Student: The target is a RAMA domain-containing protein from Streptomyces: MATGMRNIQVDDEVFAYLQRHSEPLVDTANDVLRRVLLGAQQPPVDEAGSRPTGALMPILEAGLAAPNDMLRHHQPKLGRTHEATISADGWVELPDGRAFQRPSPALRTQTGNQINGWGQYAHVPSGRPLQELREEAAKTQD

The starting minibinder is: SYMEEKMKVKEDKKGNKTLTLTAVNKKKGKSIQLSLTMPASDPYVNEAFDALIDIWNDLVIILKRQ

Tutor: All the structures and binding effects we discuss are computed, not measured.

Student: Does the binder mutation K64Y reduce affinity for the target?

Tutor: Yes, predicted affinity decreases. On the binder's helix, K64 lies against target E135 and forms a salt bridge with it. Tyrosine only grazes target K139, so losing the charge pair is the likely cost. The starting design remains our reference, the best so far.

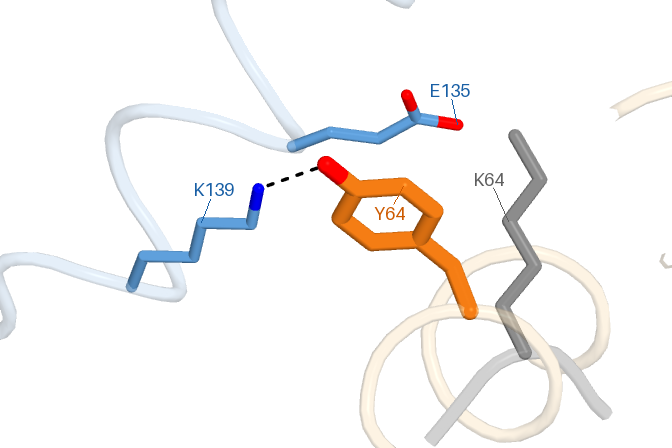
K64Y with target E135 and K139, showing the old side chain in gray, the new one in orange and target residues in blue. Only one of the repeated predictions is pictured each time, with dashes for its possible hydrogen bonds; only those that persist from model to model count as bonds in the text.

Student: Any binding penalty from Q33S?

Tutor: None is predicted, and no bonus either. Neither side chain makes steady target contact from this spot on the binder's third strand, and the reference keeps Q33.

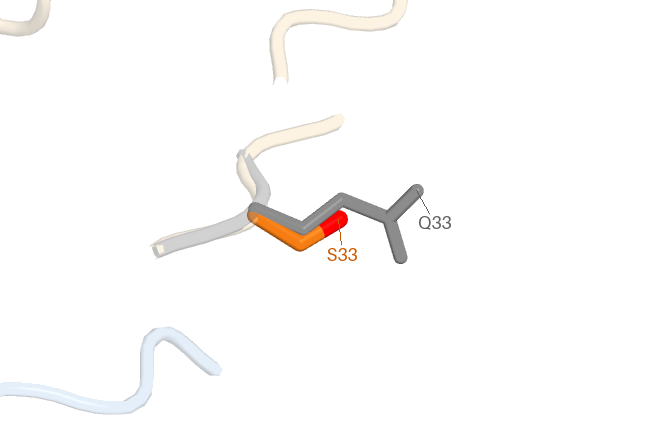
Q33S, with the old binder laid onto the new pose and no target residue near enough to draw.

Student: If the reference acquires N46L, which way would binding move?

Tutor: Probably nowhere; the prediction stays flat. Both residues rest against target R108 from the helix. The binder shifts and the leucine's backbone hydrogen-bonds to target Q114, but without net benefit, so N46 stays.

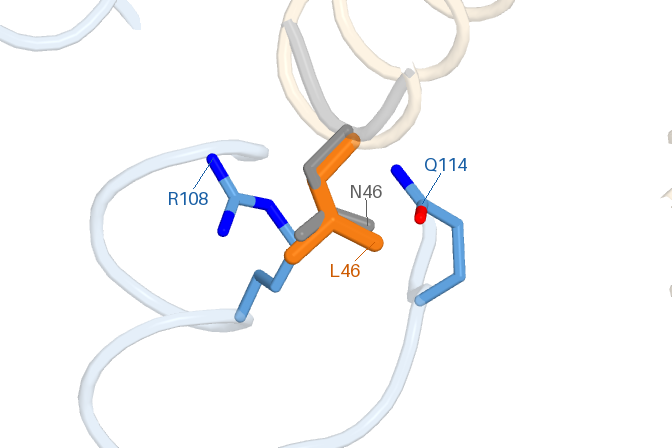
N46L with target R108 and Q114, the old binder laid onto the new pose.

Student: Does L52M weaken binding?

Tutor: No, computed affinity seems steady. The pose moves, but neither hydrophobic residue consistently reaches the target from this helix position. The reference is unchanged.

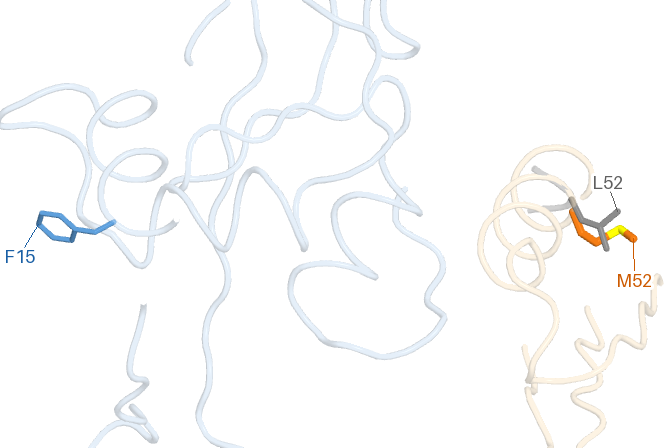
L52M with target F15.

Student: Is there a penalty for I61K?

Tutor: Yes, binding is predicted to weaken, so I61 stays. This helix residue sits against target R134 and E135, whereas lysine keeps only E135. The pose shifts, and binder N57 loses a backbone hydrogen bond with target Q131. A flexible, positive side chain may fit poorly beside the arginine.

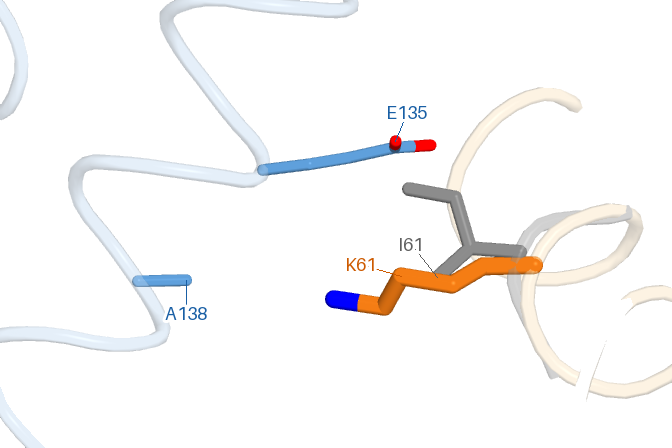
I61K with target E135 and A138, the old binder laid onto the new pose.

Student: Where would S35K take binding?

Tutor: Most likely nowhere, by the prediction. Serine on the third strand brushes target I8, and lysine brushes target I8 and Q9. Such glancing contacts seem to matter little, and the mutation is not kept.

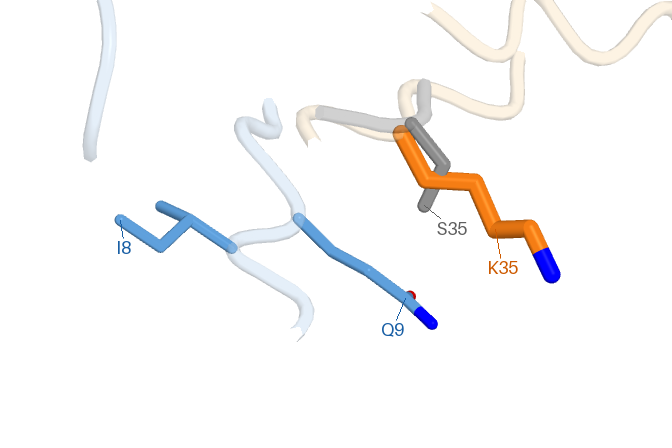
S35K with target I8 and Q9.

Student: Does D50T lower affinity?

Tutor: Yes, predicted affinity falls sharply. From the helix, D50 touches target P105, forms a salt bridge with target R108 and hydrogen-bonds to target Q114. The variant cannot be placed reliably on the target, so its contacts are unknown, but neutral threonine cannot replace that salt bridge. D50 stays.

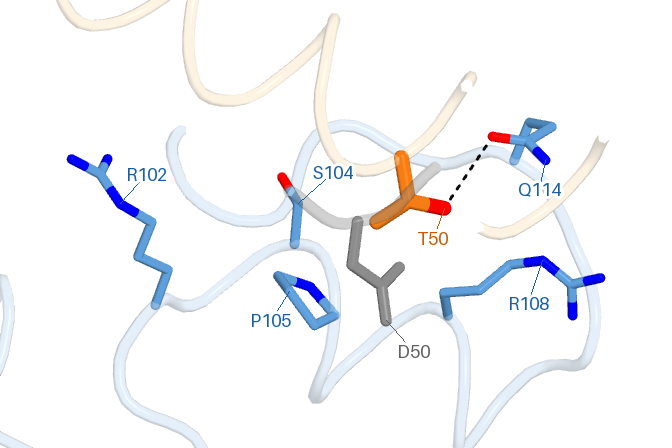
D50T with target R102, S104, P105, R108 and Q114.

Student: Any cost to L34H?

Tutor: No predicted cost, and no gain. Leucine on the third strand has no stable target contact, and histidine only skims target D11 and V14 in a shifted pose. The reference keeps leucine.

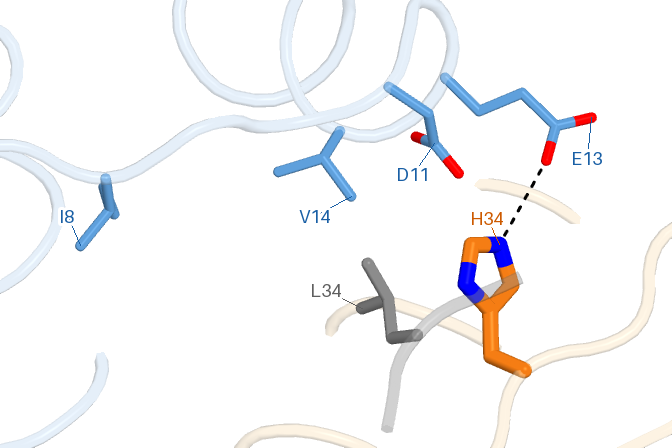
L34H with target I8, D11, E13 and V14.

Student: Suppose the reference takes on D58E. Which way does binding go?

Tutor: Upward, in the prediction, and this variant becomes the reference. Both acids form a salt bridge from the helix to target R134. Glutamate's extra methylene may let the pair meet more comfortably, though the contacts don't establish why it helps: the pose shifts, and binder D54 even loses some packing against target R102.

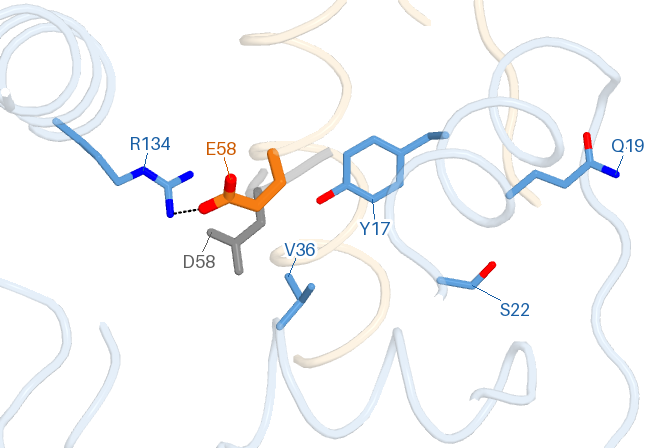
D58E with target Y17, Q19, S22, V36 and R134.

Student: Does E58K reduce affinity?

Tutor: Yes, modelled affinity drops, so E58 stays. Lysine still touches target R134, but the salt bridge gives way to neighbouring positive charges, which presumably repel. Length alone seems insufficient here without the negative charge.

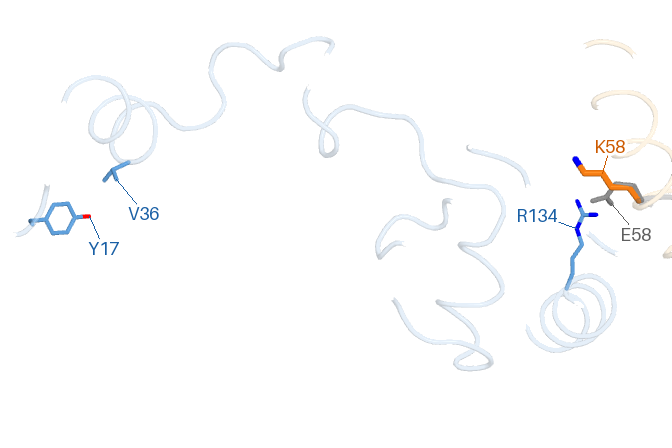
E58K with target Y17, V36 and R134.

Student: Any binding penalty from D54E?

Tutor: None; it's a predicted bonus, and the reference now carries E54 alongside E58. This helix position keeps its salt bridge to target R102 and hydrogen bond to target W118, and regains packing against R102. Elsewhere, binder A51 meets target L37, while binder N57 loses packing against target Q131. The longer acid plausibly fills the site better.

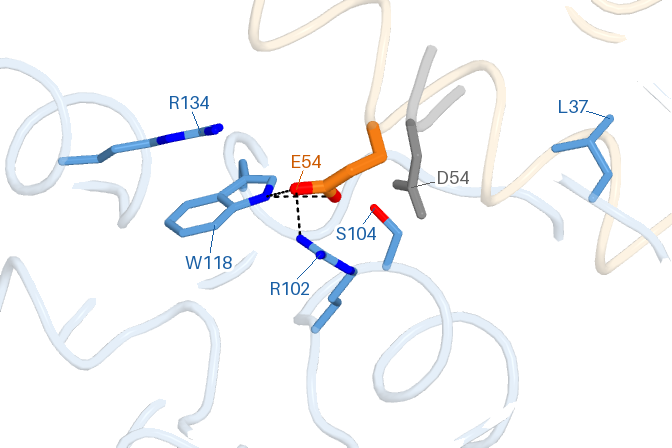
D54E with target L37, R102, S104, W118 and R134.

Student: If we add D50E, which direction would binding move?

Tutor: Downward, the prediction says, so D50 stays. Glutamate retains the contacts with target P105 and R108, salt bridge included, but loses the hydrogen bond to target Q114. The binder shifts, breaking the contacts of its Q33 and A51 with target D11 and L37, respectively. The extra length probably displaces the binder, so this site appears to select for size as well as charge.

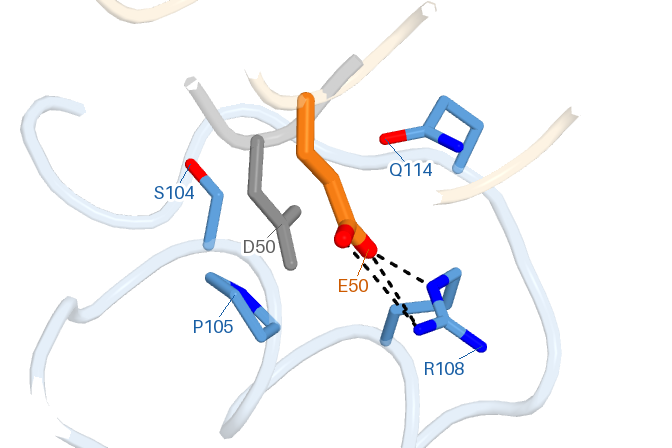
D50E with target S104, P105, R108 and Q114.

Student: Does E54I weaken binding?

Tutor: Yes, the predicted loss is large, and E54 stays. No dependable bound arrangement emerges for this variant. Isoleucine can supply neither the salt bridge to target R102 nor the hydrogen bond to target W118, which both acids make, and that likely explains the loss.

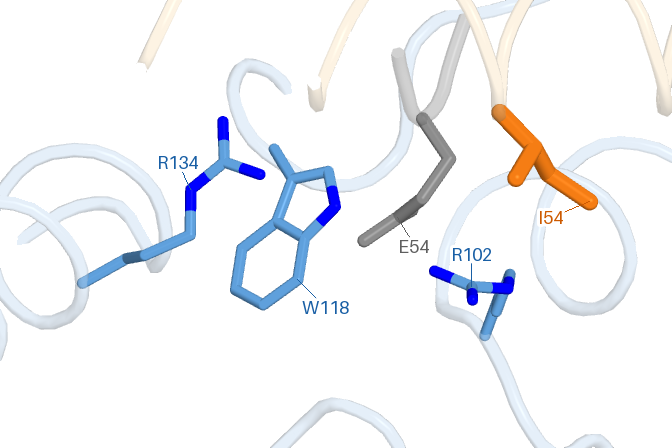
E54I with target R102, W118 and R134.

Student: Is N57Q penalized?

Tutor: No, it brings a large predicted gain and joins the reference. On the helix, asparagine hydrogen-bonds to target N116 and leans on target W118. Glutamine keeps both contacts, adds packing against target N116 and Q131, and makes hydrogen bonds with Q131, including through backbone. Its longer reach seems to tie these residues together. Binder E54 also gains hydrogen bonds to target S104, and binder N46 replaces D50 as a hydrogen-bond partner of target Q114.

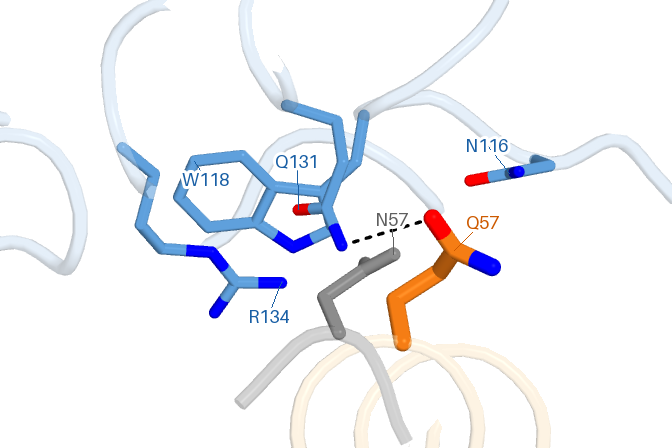
N57Q with target N116, W118, Q131 and R134.

Student: With I61A in the reference, where would binding head?

Tutor: Steeply downward, as computed, so I61 stays. Isoleucine lies across target Q131, R134 and E135, while alanine hardly reaches Q131 and E135. Binder Q57 loses part of its hold on target Q131, and binder I55 parts from target L33. Together with I61K, this suggests a need for nonpolar bulk, which can cover the carbon stems of polar side chains.

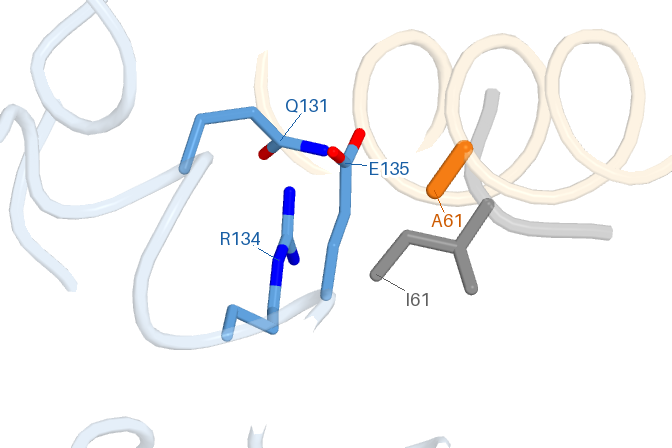
I61A with target Q131, R134 and E135.

Student: Does E47K reduce affinity?

Tutor: No, predicted affinity seems steady, and the reference keeps E47. Neither residue holds a target contact from this helix position, which may explain why charge reversal is tolerated here but not at binder position 58. Binder I55 again loses contact with target L33, without evident cost.

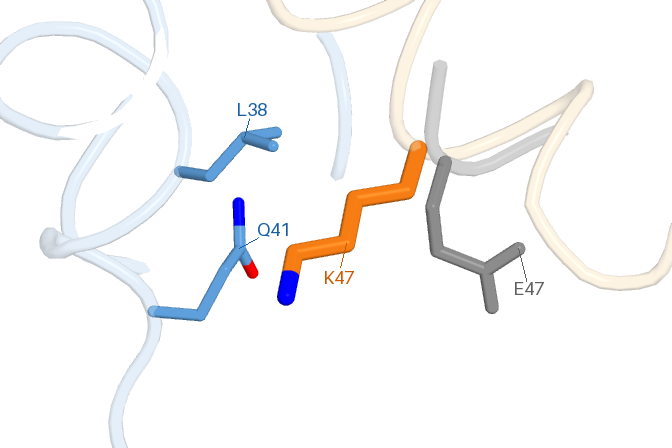
E47K with target L38 and Q41.

Student: Which design comes out best overall?

Tutor: The one carrying D54E, N57Q and D58E. It has a confidently modelled interface and is predicted to bind far better than the start: SYMEEKMKVKEDKKGNKTLTLTAVNKKKGKSIQLSLTMPASDPYVNEAFDALIEIWQELVIILKRQ

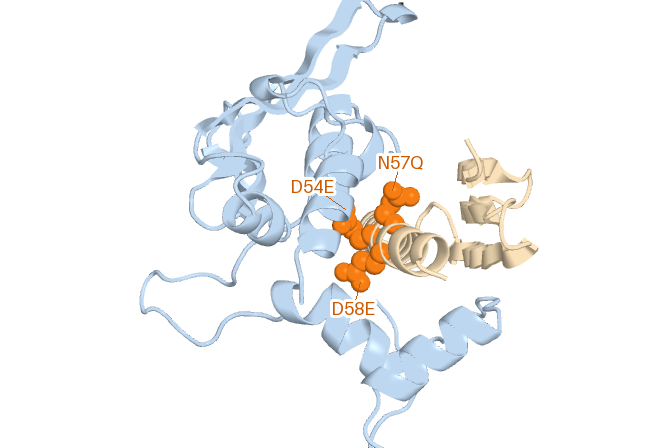
The whole final complex, with the target in pale blue, the binder in pale orange and the side chains from D54E, N57Q and D58E as orange spheres.

Student: So what does this target want from a binder?

Tutor: The predictions favor a helix that presents acids to the target's arginines, each at a suitable length. On the binder, that means a short aspartate at 50 for target R108, glutamate at 54 for target R102, S104 and W118, and glutamate at 58. That last acid pairs with target R134 when introduced but with target R102 in the final model, so its partner is less certain.

Along the same face, they favor glutamine at 57 to span target N116, W118 and Q131, a bulky nonpolar residue such as isoleucine at 61, and lysine at 64 opposite target E135. The mutations tried at binder positions 33, 34, 35, 46, 47 and 52 make little predicted difference. The changes to avoid, by these predictions, are removing the acid at 50 or 54, lengthening it at 50, reversing the charge at 58, making 61 small or positive, and giving up the salt bridge at 64.